Researcher: The target is a thioesterase domain-containing protein from Saitoella complicata, possibly just one domain of it: MSDSSPKSSDADKIAYLTSILTSPLMSSGHQKHLLRTLKAVSVDDDWNIVLEMEVDDELCNPMGNLHGGAMALIVDVCTSFSGMGRGIGIAVSRNLSVSYLRPAPSGCKIQIETEVVSISKRMTLYRCTIRDAETKKIIAIGEHDKAILGGSHKL

The starting design is a 64-residue minibinder: GMEQVKEFRIPEKDYPDKSLAELVKIANKKAEKVAKEYEKKGYKVFWFPLLKKKGILVQVYASK

Co-folded model of the target and the binder:
Amino acid sequence: MSDSSPKSSDADKIAYLTSILTSPLMSSGHQKHLLRTLKAVSVDDDWNIVLEMEVDDELCNPMGNLHGGAMALIVDVCTSFSGMGRGIGIAVSRNLSVSYLRPAPSGCKIQIETEVVSISKRMTLYRCTIRDAETKKIIAIGEHDKAILGGSHKL
Amino acid sequence: GMEQVKEFRIPEKDYPDKSLAELVKIANKKAEKVAKEYEKKGYKVFWFPLLKKKGILVQVYASK
Repeated sequence: MSDSSPKSSDADKIAYLTSILTSPLMSSGHQKHLLRTLKAVSVDDDWNIVLEMEVDDELCNPMGNLHGGAMALIVDVCTSFSGMGRGIGIAVSRNLSVSYLRPAPSGCKIQIETEVVSISKRMTLYRCTIRDAETKKIIAIGEHDKAILGGSHKL
Repeated sequence: GMEQVKEFRIPEKDYPDKSLAELVKIANKKAEKVAKEYEKKGYKVFWFPLLKKKGILVQVYASK
């Protein structure tokens, strides 16, 4: 547990995440557009984060439910925010896994809950749960294993 | 390929009355100046404003 982060209230942590969401880190490729309604809702002392977003038609398969690939992108992106809050810089995915449990229809709001499982010198591991924001039922569960490219640089 | 081309800090102690959000704005502004230098040379640039013990560590990356 880091006691060394800048003085920060929950509001300050949300402001930091908001700055990341609007930064060049989000602007590459199509992910900025696809995740444009993504916003931070809460952050705890361990940088476990709750975000939320809207499921719109662009994210859905022909049946009108959130694409599994979009859920994988959500897991990838959102767990990486927890890493940044913990001071982890550039990292690459080594493993990304998602278990799909329930459909998420177009028009629903989802909550994305991240958890920092472990941080070591070279590797980070996160979990993620996607829920229907209204019913709280689990839509998907993910794990994300990232290798830190900055190597031995300070954590 | 992609390389870390610059690293600098925004120490909390230099800005005692600034919020975290304000420190990040300062970090981004300084990083943008570095980024413009490398963009003139044809690089694509991005950076990380990382939370550290007593401030923000900014790491700037560039690739061709």

What is the site like?

Modeller: The structures and binding effects here are all computational predictions, with no experimental measurements behind them. On the target, a helical stretch presents D12, A15, Y16, S19 and I20, followed by S23, P24 and L25. Nearby lie its strand residue W47 and a glycine-rich segment from M84 to I90. The binder meets this surface mainly with its first helix and second strand.

Researcher: Each trial builds on the best design so far, the parent. What do D17E and A21G do to the starting design?

Modeller: Binder D17 has no lasting target contact, and A21, in the first helix, grazes target A15. With both substitutions the modelled interaction gets stronger, and this becomes the parent. E17 stays uninvolved, but G21 makes a backbone hydrogen bond to target S19. Binder L20 trades packing on target Y16 for a backbone bond to target D12, while binder I56 reaches that tyrosine. Losing the methyl may let the helix sit closer, though this trial cannot separate the substitutions.

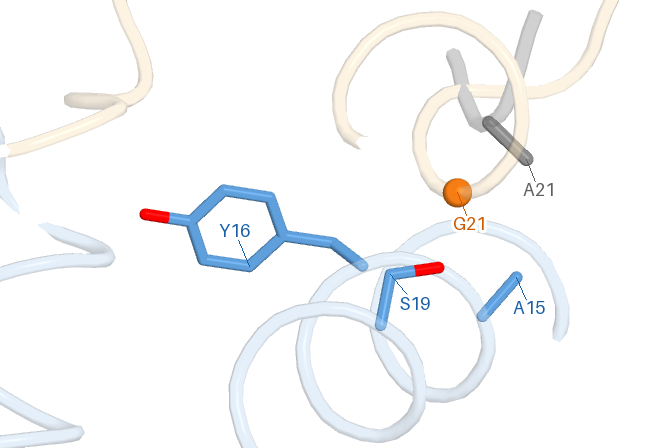
A21G beside target A15, Y16 and S19, with the old side chain gray, the new one orange and target residues blue. The close-ups each come from a single predicted structure, whose polar contacts are dashed; the discussion ignores those that don't recur across predictions.

Researcher: What about M2F, G21W and I56V?

Modeller: In the parent, M2 rests on target I90, G21 bonds to target S19, and I56, in the third strand, lies against target Y16. The predicted effect is negative, so the parent stays. The pose shifts, with W21 spreading over target D12, A15, Y16 and S19, and the backbone bonds from binder positions 20 and 21 disappear. F2 only brushes the target's C-terminal tail, and V56 loses contact. Tryptophan may wedge the helix away, but any of the three could contribute.

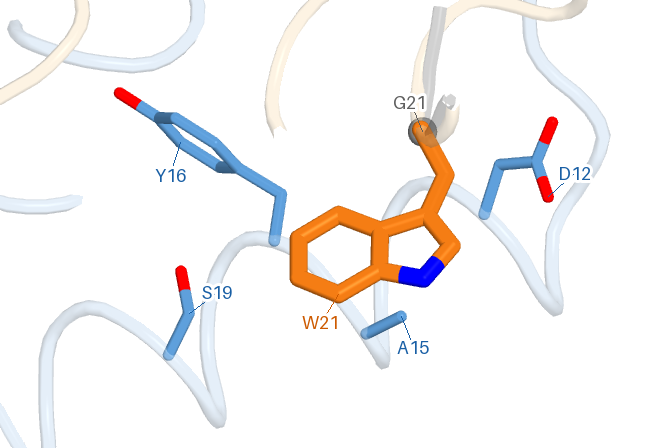
G21W with target D12, A15, Y16 and S19, the old binder overlaid on the new pose.

Researcher: And E12I, K25R and N28Y?

Modeller: Binder E12 makes no steady contact. On the helix, K25 skims target S19, and N28 skims target S19, S23 and P24. The calculation disfavors this set, and it is dropped. I12 and R25 add no contacts. Y28 hydrogen-bonds to target S23 and leans on S23 and P24, but binder L20 loses its bond to target D12, which may outweigh those gains.

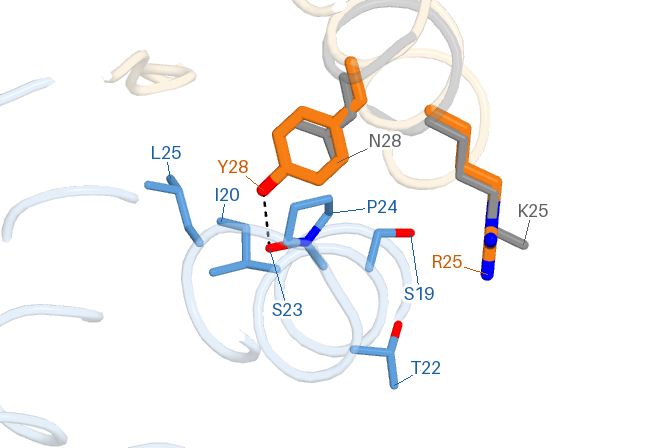
N28Y and K25R near target S19, I20, T22, S23, P24 and L25.

Researcher: What happens with G21A alone?

Modeller: The glycine's contact is its backbone bond to target S19. With alanine back, the modelled interface deteriorates, so glycine stays. A21 presses on target A15, the bonds to target S19 and D12 vanish, and binder L20 replaces I56 against target Y16. This isolates position 21 and suggests that even a methyl group obstructs the helix's close approach.

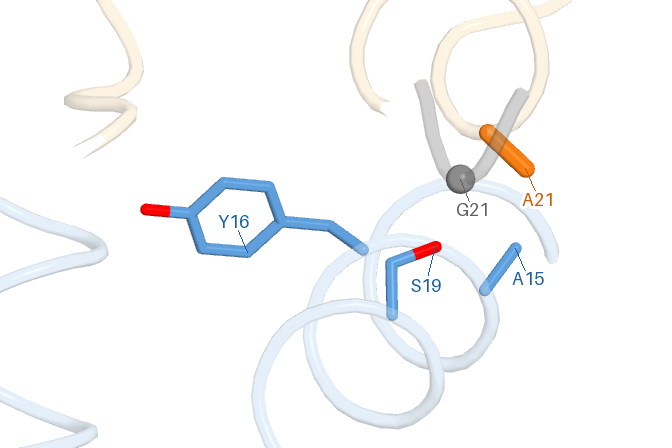
G21A next to target A15, Y16 and S19.

Researcher: How do V24F and L51I fare?

Modeller: Helix residue V24 sits against target Y16 and S19, while L51, on the second strand, meets target Y16, W47 and G85. The predicted effect is strongly negative, and the pair is discarded. No reliable pose emerges, so there are no new contacts to read. Both positions border the same tyrosine, and added bulk or altered branching might disturb the fit around it.

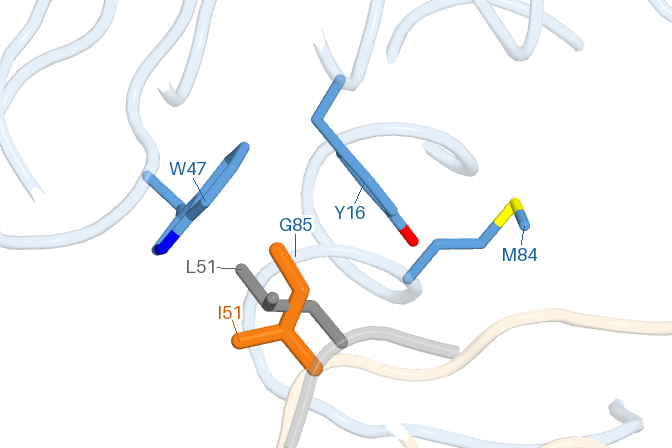
L51I with target Y16, W47, M84 and G85.

Researcher: What about G21Y, P49Y and L50W?

Modeller: G21 bonds to target S19. On the strand, P49 makes a backbone hydrogen bond to target Y16 and touches I20, and L50 covers target M84, I88 and G89. The modelled interaction gets much weaker, leaving the parent in place. The variant cannot be placed on the target with confidence. These large rings plausibly crowd a close-fitting surface, though none can be singled out.

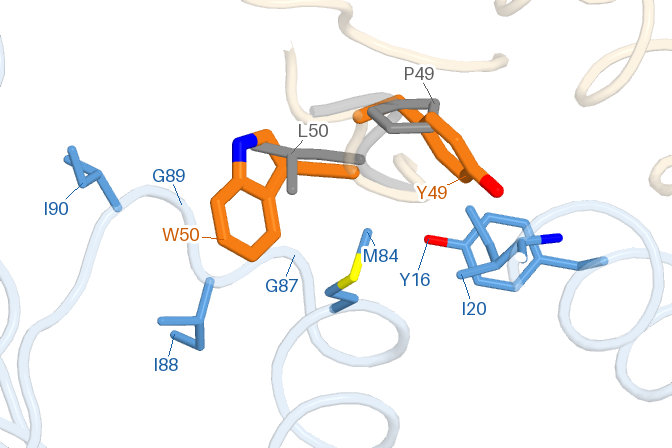
L50W and P49Y, overlaid on the parent's pose, with target Y16, I20, M84 and G87 through I90.

Researcher: And E32G, F48H and L50M?

Modeller: Binder E32 grazes target P24, F48 lies on target I90, and L50 spans target M84, I88 and G89. This combination is disfavored by the calculation and is not kept. H48 contacts target M84, G89 and I90 and bonds to the I88 backbone, M50 covers target G87 to G89, and binder L51 gains a backbone bond with target M84. However, G32 makes no contact and binder M2 leaves target I90. Glycine might loosen the helix, or partly burying a polar histidine might be costly.

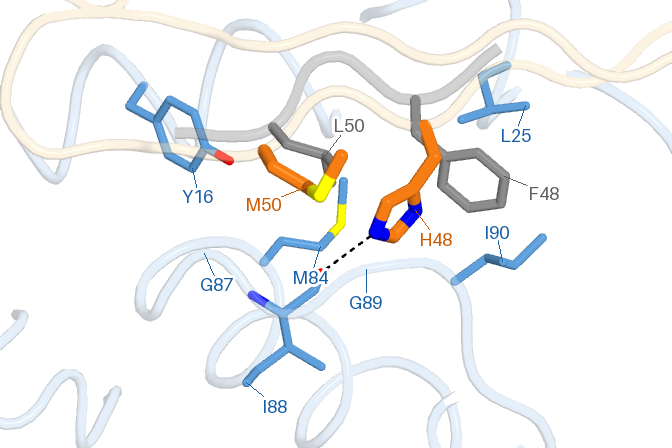
L50M and F48H among target Y16, L25, M84 and G87 through I90.

Researcher: What comes of L20M, E32Q and W47Y?

Modeller: L20 both packs against target D12 and bonds to it through the backbone. Binder E32 is marginally in touch with target P24, and the binder's own W47 rests on that proline. The modelled interface deteriorates, so the parent stands. Binder Q32, Y47 and N28 all pack against target P24, but M20 keeps only its packing on target D12. The lost hydrogen bond is one possible cause.

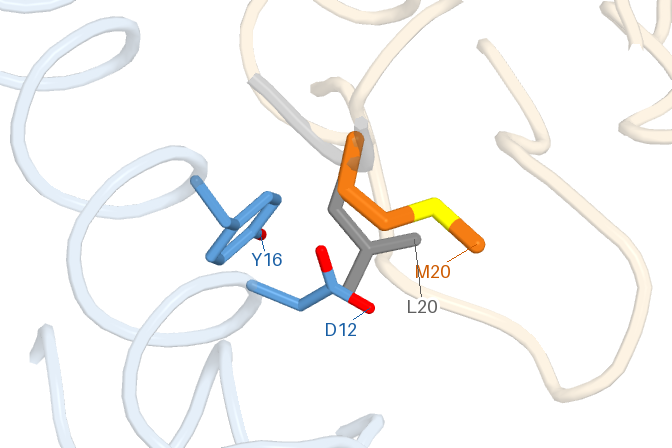
L20M beside target D12 and Y16.

Researcher: What does N28D do?

Modeller: The asparagine only brushes target S19, S23 and P24. Here the predicted effect is positive, and D28 enters the parent. It hydrogen-bonds to target S23 and settles against P24. A carboxylate is a good acceptor for a serine hydroxyl or backbone amide, so aspartate probably offers a better partner at almost the same size.

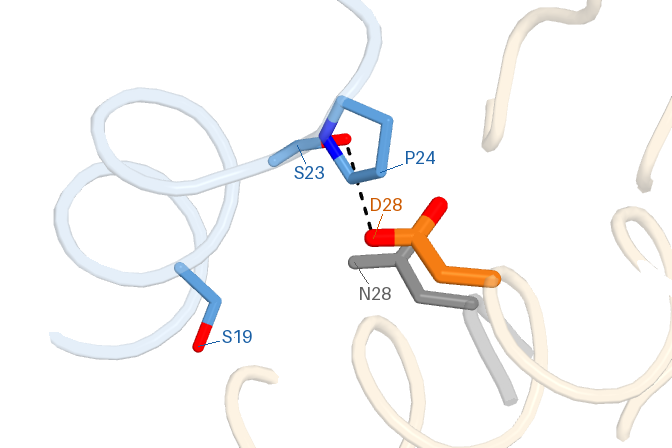
N28D with target S19, S23 and P24.

Researcher: And D28E?

Modeller: Starting from that aspartate, with its bond to target S23 and contact with P24, the modelled interaction gets weaker. D28 stays. Glutamate keeps both contacts and also packs on target S23. Elsewhere, binder E12, K18 and L20 pick up target K7, while binder F46 leaves target I90. Since tyrosine also made the bond in a disfavored design, the bond alone seems insufficient, and a short side chain may matter too.

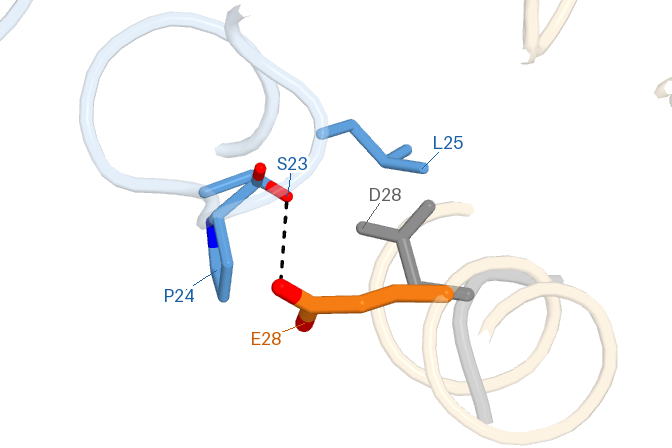
D28E against target S23, P24 and L25.

Researcher: What about G21K?

Modeller: G21 still holds its backbone bond to target S19. The calculation strongly disfavors lysine, and it is dropped. K21 merely grazes that serine. Although binder F48 gains target G89, binder I56 leaves target Y16, and binder K52 loses its hydrogen bond to the target G87 backbone. As with the other replacements here, a side chain seems to hinder seating, with effects that reach the strands.

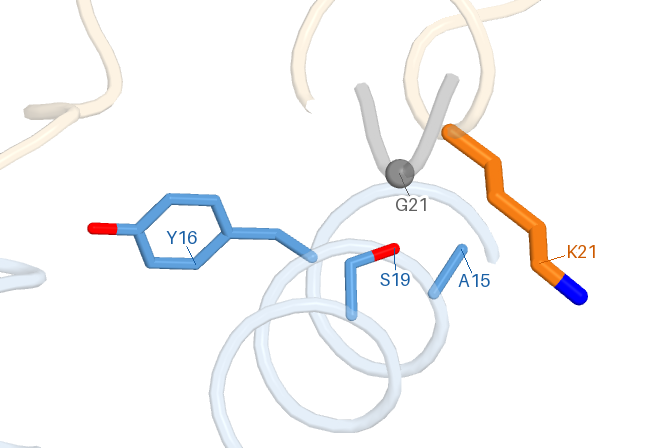
G21K near target A15, Y16 and S19.

Researcher: How do F46Q, P49A and K52F turn out?

Modeller: All are on the second strand. F46 lies on target I90, P49 bonds to target Y16 and touches I20, and K52 bonds to the target G87 backbone. Their predicted effect is negative, and the parent is retained. Q46 hardly reaches the isoleucine, and A49 keeps the backbone bond but loses target I20. F52, with no side-chain donor, contacts target L155 instead. The losses of nonpolar packing and a hydrogen bond may add up.

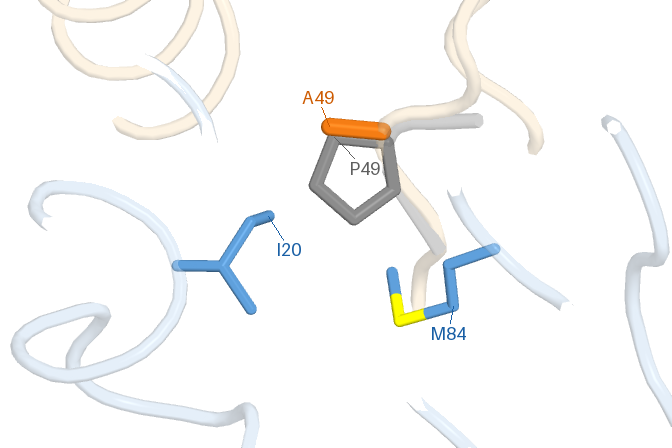
P49A with target I20 and M84.

Researcher: What happens with L51V?

Modeller: The leucine sits among target Y16, W47 and G85. The modelled interface improves, and V51 is carried forward. Valine keeps those neighbors and adds a backbone-to-backbone hydrogen bond with target M84, although binder D28 slips off target P24. A shorter side chain probably lets the strand draw closer. Isoleucine shares valine's branching but is larger, and its effect cannot be separated from V24F.

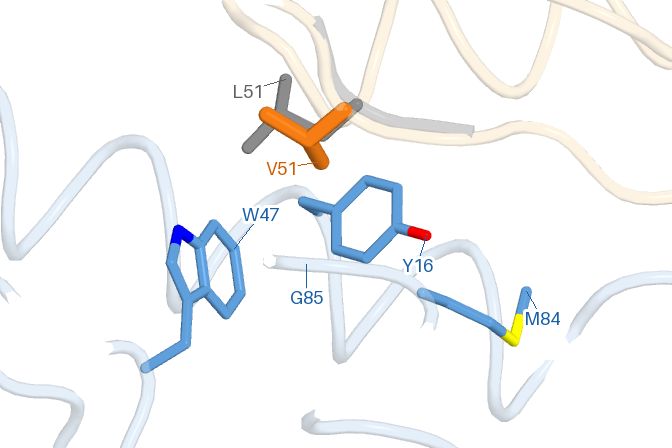
L51V among target Y16, W47, M84 and G85.

Researcher: And S19A, on the binder?

Modeller: This serine lies just before the first helix and only skims target D12 and A15. The modelled interaction gets much weaker, so serine stays. A19 grazes target D12, and binder L20 loses its bond to that aspartate. Binder W47 moves from target L25 to P24, while binder F48 gains target L25. The serine's slight contacts hardly explain so large an effect. Its hydroxyl may cap the helix and position the backbone, which alanine cannot do.

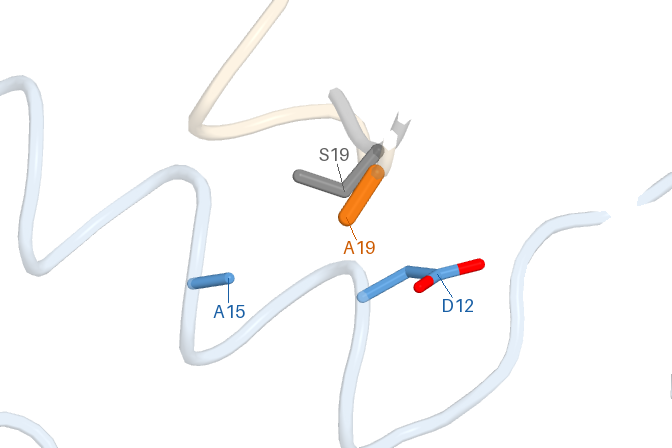
Binder S19A beside target D12 and A15.

Researcher: What about E3K, E17D and F48L?

Modeller: Binder E3 and E17 have no lasting target contacts, and F48 rests on target I90. The set is favored by the calculation and becomes the parent. K3 and D17 remain off the interface, L48 covers target G89 as well as I90, and binder D28 regains target P24. Leucine may fit this glycine-rich loop better than a ring, but the other substitutions, including the charge reversal, could also contribute.

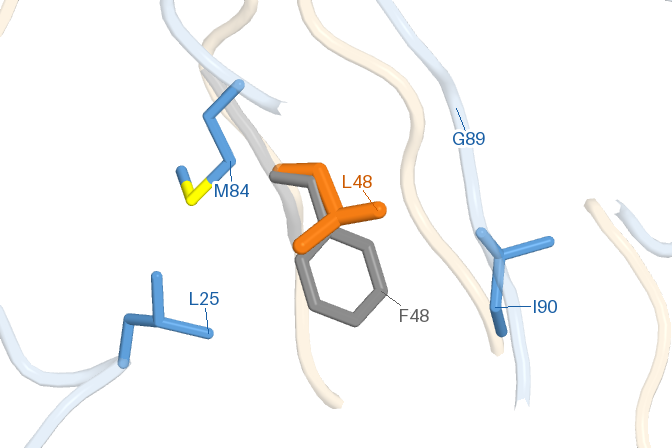
F48L with target L25, M84, G89 and I90.

Researcher: And V24L?

Modeller: The valine nestles against target Y16, S19 and I20. The predicted effect is strongly negative, so V24 stays. Leucine touches the same residues, but binder G21 loses its bond to target S19, and binder D28 loses both target S23 and P24. The longer side chain probably props the helix away from its partners on either side, which also fits the result for the phenylalanine variant.

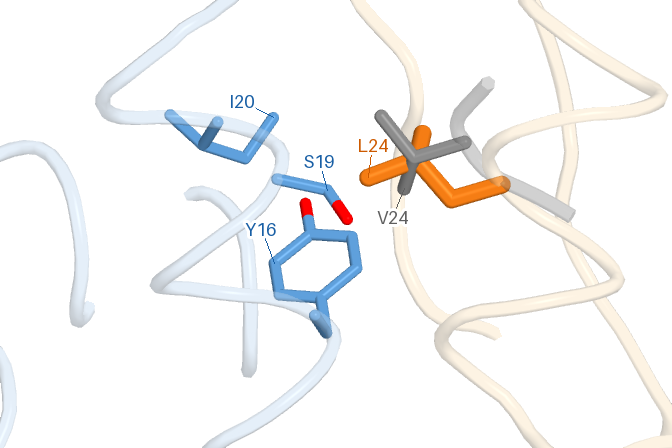
V24L against target Y16, S19 and I20.

Researcher: Which design comes out best overall?

Modeller: The one carrying E3K, A21G, N28D, F48L and L51V, with position 17 back at aspartate. Its modelled interaction is much stronger than the starting design's, and its interface is predicted with confidence.

Its sequence is: GMKQVKEFRIPEKDYPDKSLGELVKIADKKAEKVAKEYEKKGYKVFWLPLVKKKGILVQVYASK

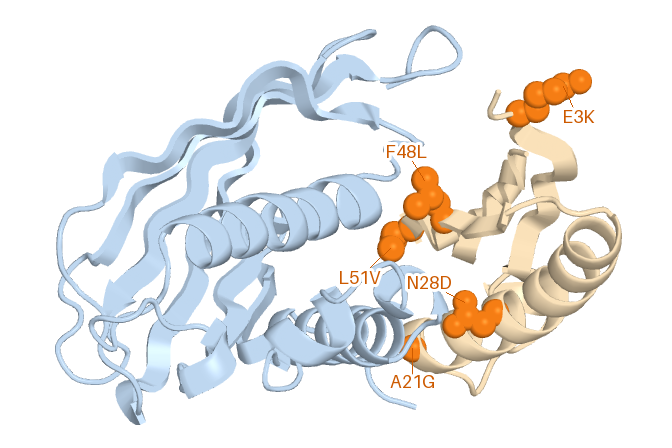
The whole final complex, with the target pale blue, the binder pale orange and side chains that differ from the start as orange spheres.

Researcher: So what does this target want from a binder?

Modeller: The predictions favor a closely seated helix with small side chains: glycine at binder position 21 for the backbone bond to target S19, valine at 24 against target Y16 and I20, and aspartate at 28 for target S23. They also favor serine at binder position 19, ahead of L20 and its backbone bond to target D12.

On the second strand, they favor valine at 51, beside target Y16 and W47 and backbone-bonded to M84. With less evidence for each position, they support P49 against target Y16 and I20, leucines at 48 and 50 along the target's glycine-rich loop, and a donor such as K52 for the target G87 backbone. Binder M2, F46 and Y61 supply nonpolar cover for target I90, and binder I56 does so for target Y16.

The calculations argue against any side chain tried at 21, longer ones at 24 or 28, removing the hydroxyl at 19, and loading 21, 49 and 50 with rings together. Extra packing is seldom predicted to pay when it costs the helix its backbone hydrogen bonds.